Minibinder variants against an Actinomycetes CopY family transcriptional regulator

Target sequence: MLSALGRAPGPVTAGWVQEHLGAELAYTTVMTILTRLQAKGAVTRERQGRCFVWLAVSDEAGLAALRMRRVLEGETDRGAVLARFVTGLSAGDETLLRGLMAAADPEQEA

Starting binder sequence: SEPDYDRLMEQFFGYVEQQARNLDVIEDNPGLDPAVVAAKVAEVERRGDELWAVIAILEGQERPDPAIMALAERKLGALRDAVNANDRYLRENA

Co-folded model of the target and the binder:
């Protein structure tokens, strides 16, 4: 689903998603999956008149970030996974991550 | 009317959000009877698709037809009941 949304020319309806991914999916199933993705920050929903349209948050980076989050959410020992991930970072990536985490918490950067 | 349509859609998304939470509970509880869970999910899908078909008609109208709105509200009630039945099952068995 996310890869199809990332390839879309812009915001799309749930009907477009259903037709593009496979007509055998129920509309309610498409809507429920999109709603779960929205709750995880992977897509946004916008009202256009009486219709609602969906857009992936990011084409490739947002999709990669979602895959990383799903891997972590599927683990019972999330701390061990994170420790291995952090230990494997290059010095450049470590510096970037520290900067990004500081920027994401503006109350700590007073 | 247009405010009635707005309320209908707000309620529809509210039940879709509740069903999304029900699916999270199902995924977190693999010990649940898969046949019962599948039947509950299928009932929600059926009722939701019935409502969506009516919503599609309303989306194509210049002004929402009051008779079609009344049908949509009845289908919304059926969706509510299916979602709530699934939620109740999960609270009692998960």
């Amino acid at each position: 689903m996310l890869s199809a949304l990332g390839r879309a020319p812009g915001p799309v309806t749930a009907g477009w998603v259903q037709e593009h991914l496979g007509a055998e999916l129920a509309y309610t199933t498409v809507m429920t999956i999109l709603t779960r993705l929205q709750a995880k920050g992977a897509v946004t929903r916008e009202r256009q008149g009486r219709c609602f349209v969906w857009l992936a948050v990011s084409d490739e980076a947002g999709l990669a970030a979602l895959r990383m989050r799903r891997v972590l959410e599927g683990e019972t020992d999330r701390g061990a996974v994170l420790a291995r991930f952090v230990t494997g970072l290059s010095a450049g990536d470590e510096t970037l991550l520290r900067g990004l985490m500081a920027a994401a918490d503006p109350e700590q950067e007073a | 009317s247009e405010p009635d349509y707005d309320r209908l859609m707000e309620q529809f998304f509210g039940y879709v959000e509740q069903q999304a939470r029900n699916l999270d509970v199902i995924e977190d509880n693999p010990g649940l009877d898969p046949a019962v869970v599948a039947a509950k999910v299928a009932e929600v899908e059926r009722r939701g698709d019935e409502l969506w078909a009516v919503i599609a008609i309303l989306e194509g109208q210049e002004r929402p037809d009051p008779a079609i709105m009344a049908l949509a509200e009845r289908k919304l009630g059926a969706l509510r009941d299916a979602v709530n039945a699934n939620d109740r099952y999960l609270r009692e068995n998960a």

Every structure and binding outcome here is a computed prediction, and nothing has been measured.

Round 1. If W to H at binder position 52 is tested, it is predicted to come out ahead of the starting design. Both rings rest against target Y27 from helix 2. With histidine, helix 1 also gains contacts: binder F12 with target Y27, binder Q19 with target T32, and binder A20 with target T35. A less bulky side chain may let the helices settle closer to the target. This variant becomes the running best.

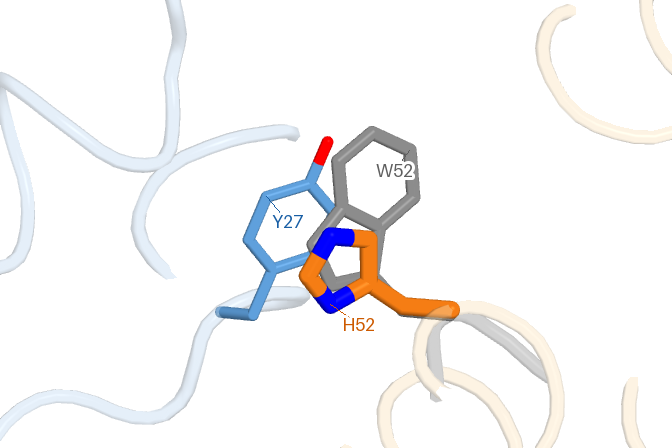
W to H at position 52 beside target Y27, with the old side chain in gray, the new one in orange and the target in blue. The close-ups each come from a single predicted structure, whose polar contacts are dashed; some don't hold up in repeat predictions, and the text doesn't count them.

Round 2. With F to N at position 13, predicted binding underperforms the running best. The phenylalanine on helix 1 nestles against target M31, R45 and F52, which the smaller, polar asparagine only grazes. Lost nonpolar contact probably explains the decline, and F13 stays.

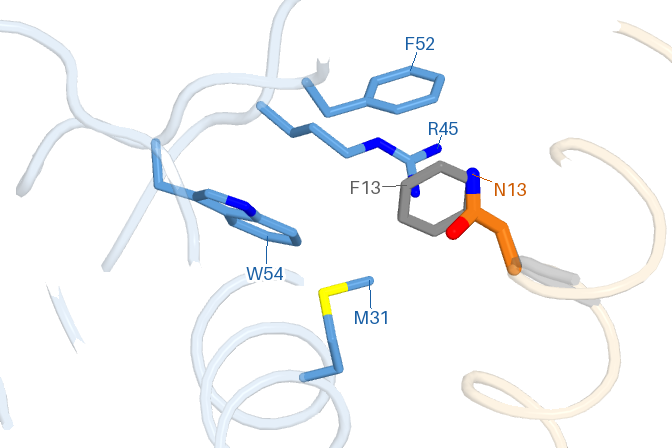
F to N at position 13, with target M31, R45, F52 and W54.

Round 3. If A to W at position 20 goes ahead, the running best is expected to remain the better binder. Alanine on helix 1 sits against target T35 and R36, whereas tryptophan meets target T32, R36 and A39. Binder E59 gains contact with target R50, but binder E17, Q19 and L23 lose contacts. The large ring may crowd its neighbors off the target helix, and A20 is kept.

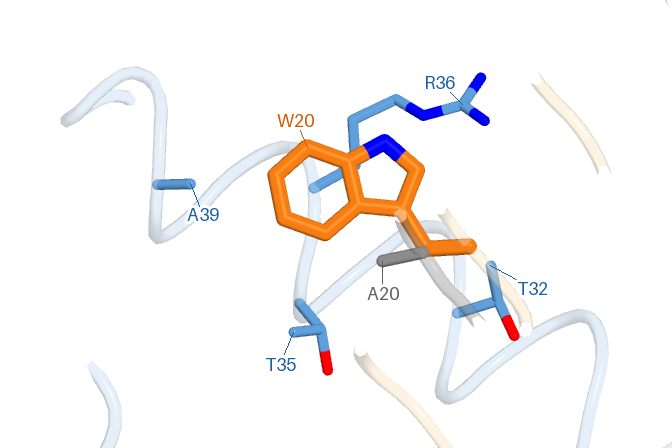
A to W at position 20, with target T32, T35, R36 and A39.

Round 4. Judged against the running best, L to K at position 58 confers diminished predicted binding. The leucine's backbone, in helix 2, hydrogen-bonds to target R50, while lysine keeps no lasting hold on the target. Binder D6 also shifts its salt bridge from target R47 to R50. A positive charge is plausibly unwelcome near these arginines, and L58 stays.

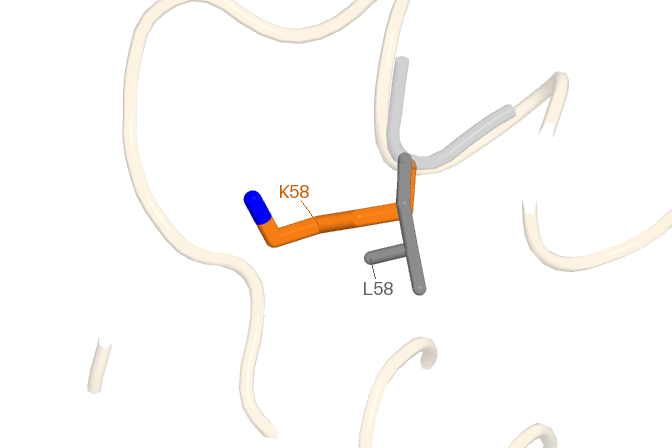
L to K at position 58, with the old binder overlaid on the new pose and no target residue near enough to draw.

Round 5. D to V at position 49, if tested, is predicted to come out behind the running best. This helix 2 aspartate lies against target A26 and Y27, and hydrogen-bonds to the backbone of target Y27 and T28 and to the T28 side chain. Valine only brushes target A26 and T28, and contacts shift along helix 1. Its side chain cannot accept hydrogen bonds, which likely explains the loss. D49 is retained.

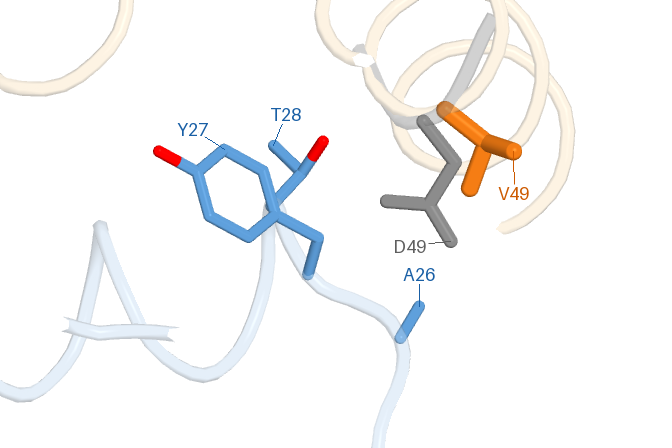
D to V at position 49, with target A26, Y27 and T28.

Round 6. The variant with E to K at position 2 underperforms the running best in modelled binding. Glutamate, early in helix 1, forms a salt bridge with target R50. Lysine still touches that arginine but brings like charges together, and binder D6 loses its bridge to target R47. Charge reversal is the probable cause, and E2 stays.

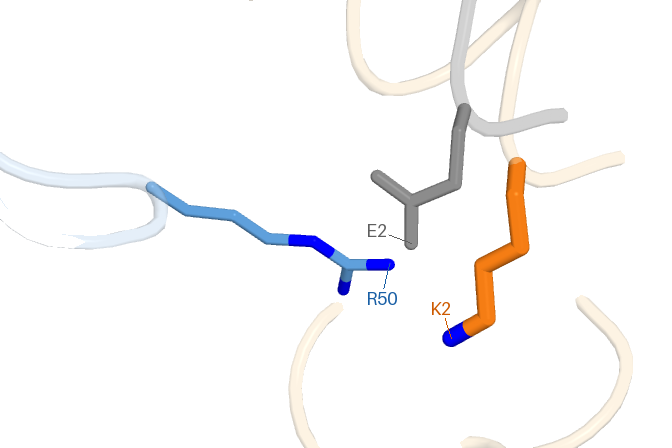
E to K at position 2, with target R50.

Round 7. If E to D at position 62 goes ahead, the running best is expected to be matched as a binder. This loop residue hydrogen-bonds to target R50 through its backbone in both designs, so side-chain length may matter little. Binder F12 loses contact with target Y27 at no evident cost. E62 is kept.

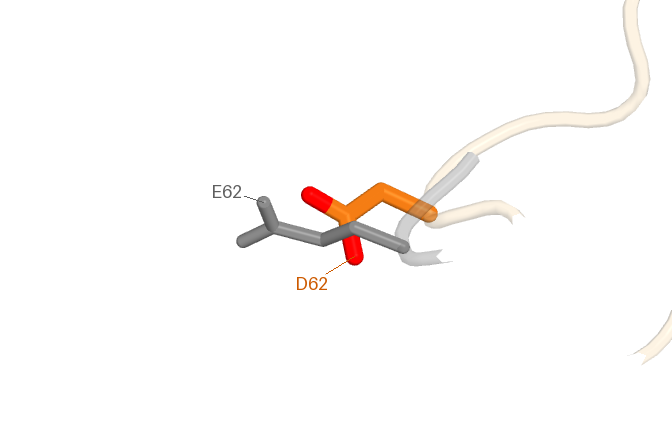
E to D at position 62, with no target residue near enough to draw.

Round 8. Judged against the running best, H to R at position 52 confers essentially no change in predicted binding. Arginine also lies against target Y27, although binder A20, L23 and E45 lose contacts. Both histidine and arginine are more polar than tryptophan and lack its broad ring system, which may suit this spot. H52 stays.

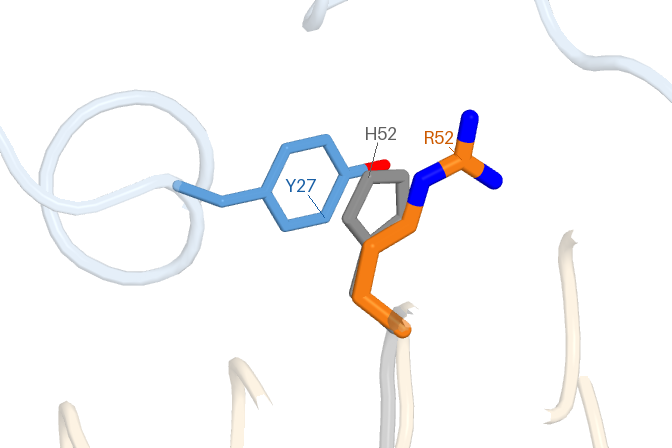
H to R at position 52, with target Y27.

Round 9. If F to M at position 12 and L to D at position 58 are tested together, they are predicted to come out level with the running best. On helix 1, phenylalanine contacts target Y27 and M31, while methionine only skims M31. At position 58, a salt bridge to target R50 replaces the backbone hydrogen bond, and binder E2 gains a bridge to target R47. Better charge pairing may offset poorer packing, but neither substitution is isolated. Neither is carried forward.

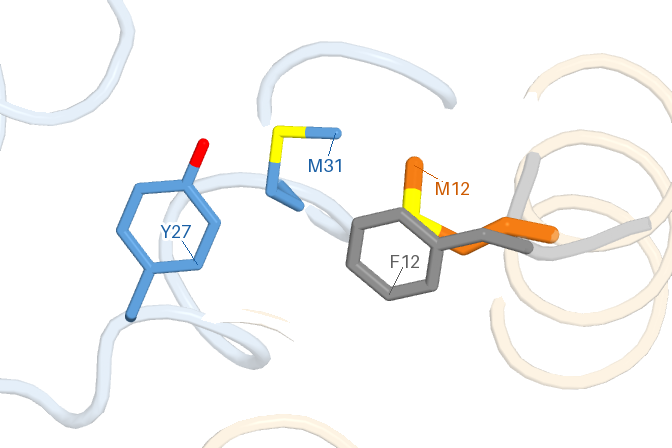
F to M at position 12, with target Y27 and M31.

Round 10. With M to L at position 9, computed binding parallels the running best. Either side chain reaches from helix 1 to target F52, suggesting that a similarly sized hydrophobic group is enough. M9 remains.

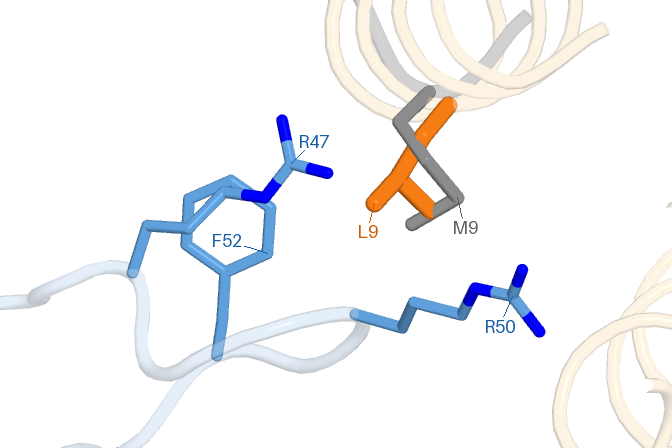
M to L at position 9, with target R47, R50 and F52.

Round 11. If E to P at position 59 goes ahead, the running best is predicted to be the better binder by far. Glutamate, late in helix 2, lightly touches target R50 and C51. The proline variant cannot be placed reliably on the target, so its contacts are unknown. Proline lacks a backbone NH and may distort the segment that holds target R50. It is not adopted.

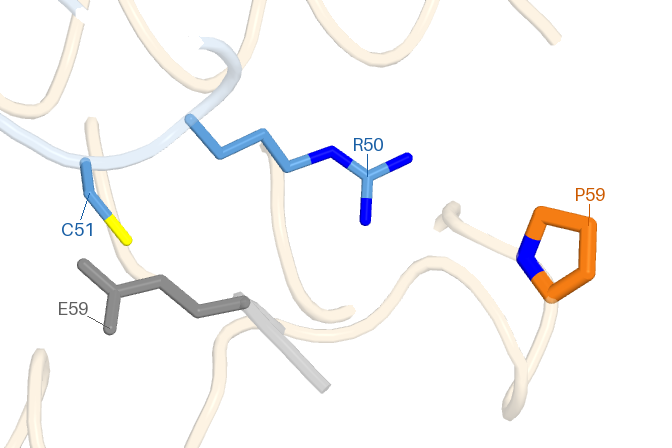
E to P at position 59, with the variant overlaid on the earlier design's pose beside target R50 and C51.

Round 12. Judged against the running best, Y to E at position 5 leaves predicted binding about the same. Both residues lean on target R50 from helix 1, but glutamate trades tyrosine's hydrogen bond to the R50 backbone for a salt bridge. Binder D6 moves its bridge from target R47 to R50, and binder E2 loses its own. The exchanges appear to cancel, and Y5 stays.

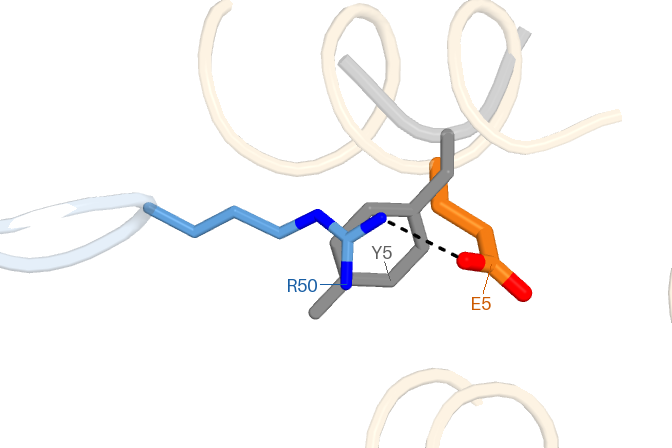
Y to E at position 5 beside target R50, with the old binder overlaid on the new pose.

Round 13. If E to Q at position 59 is tested, it is expected to come out ahead of the running best. Where glutamate makes only glancing contact, glutamine settles against target R50 and C51 and hydrogen-bonds to the R50 backbone. Its amide can donate a hydrogen bond, as a carboxylate cannot, which probably explains the gain. Q59 joins H52 in the running best.

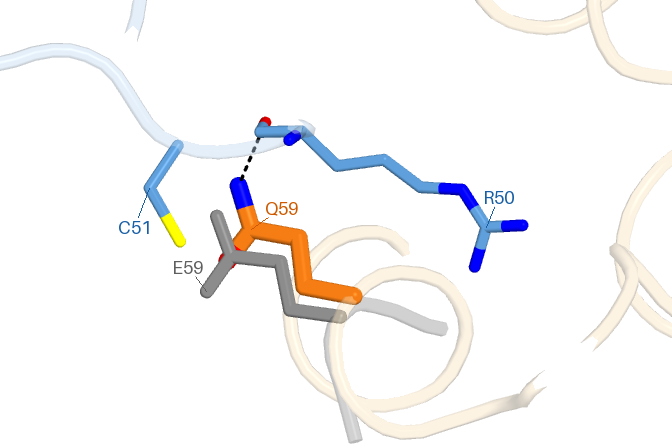
E to Q at position 59, with target R50 and C51.

Round 14. The variant with V to L at position 16 and D to H at position 49 is predicted to underperform the running best. On helix 1, leucine keeps valine's contacts with target M31 and T35 but loses T32. Histidine retains only the hydrogen bond from its own backbone to target T28. Losing the aspartate's network is a plausible cause given round 5, though leucine's share is unknown. Both substitutions are dropped.

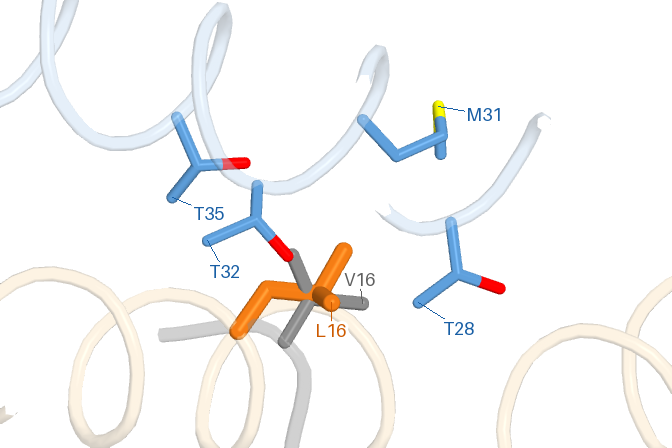
V to L at position 16, with target T28, M31, T32 and T35.

Round 15. If F to Y at position 12 and L to M at position 23 go ahead, the running best is expected to be outperformed. These helix 1 positions keep their partners, target M31 and R36 respectively, so the contacts do not explain the gain. Tyrosine adds a hydroxyl and methionine adds flexibility, but neither can be credited alone. Both are carried forward.

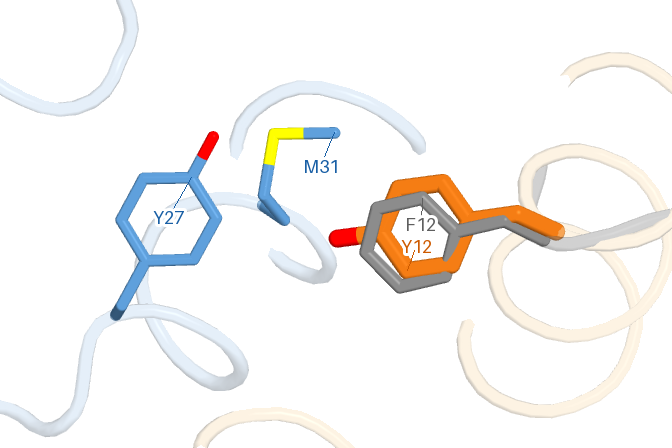
F to Y at position 12, with target Y27 and M31.

Round 16. Judged against the running best, E to D at position 27 confers no appreciable change in predicted binding. Either acid on helix 1 forms a salt bridge with target R36, suggesting that the shorter reach is sufficient. Binder E27 stays.

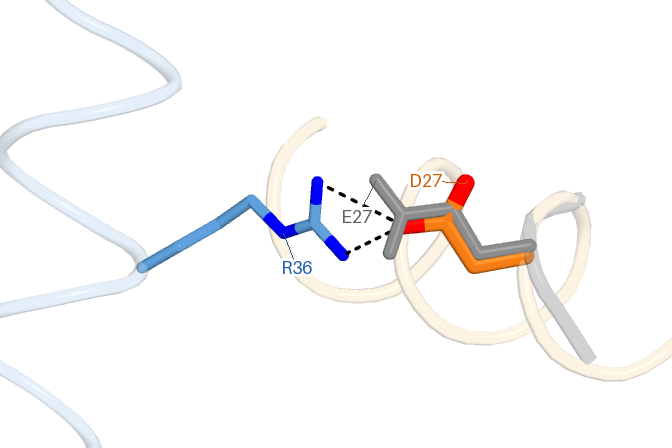
E to D at position 27, with target R36.

The best design overall carries Y12, M23, H52 and Q59. Its interface is modelled with confidence, and its predicted binding ranks far above that of the starting design.

Final binder sequence: SEPDYDRLMEQYFGYVEQQARNMDVIEDNPGLDPAVVAAKVAEVERRGDELHAVIAILQGQERPDPAIMALAERKLGALRDAVNANDRYLRENA

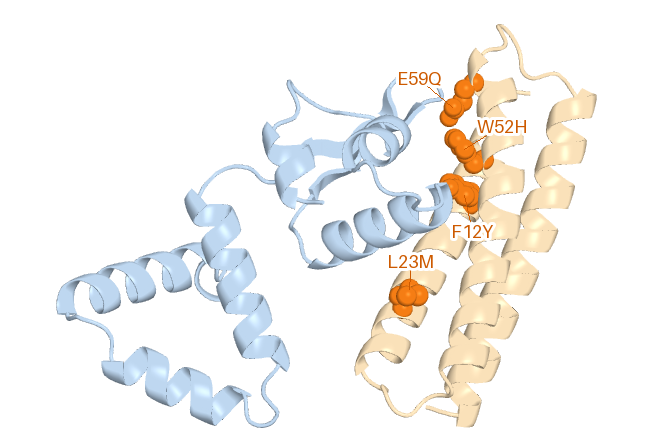
The final complex, with the target in pale blue, the binder in pale orange and side chains that differ from the start as orange spheres.

Against this target, the predictions favor a largely nonpolar helix 1 face over target M31, T35 and F52. On the binder, that means methionine or leucine at 9, phenylalanine at 13 and a small residue at 20. The best design also keeps V16 and pairs Y12 with M23, though none of these is assessed alone. On helix 2, the predictions favor aspartate at 49 to hydrogen-bond with target Y27 and T28, and histidine or arginine at 52 against target Y27.

Around this core, the favored design meets the target's arginines with acids: binder E2 with R50, D6 with R47, and D24 and an acid at 27 with R36. Target R50 is also held by the binder backbone at 58, 61 and 62, and by glutamine at 59, which is preferred there to glutamate. The predictions argue against lysine at 2 or 58, a small polar residue at 13, tryptophan at 20 or 52, giving up the aspartate at 49 and, above all, proline at 59.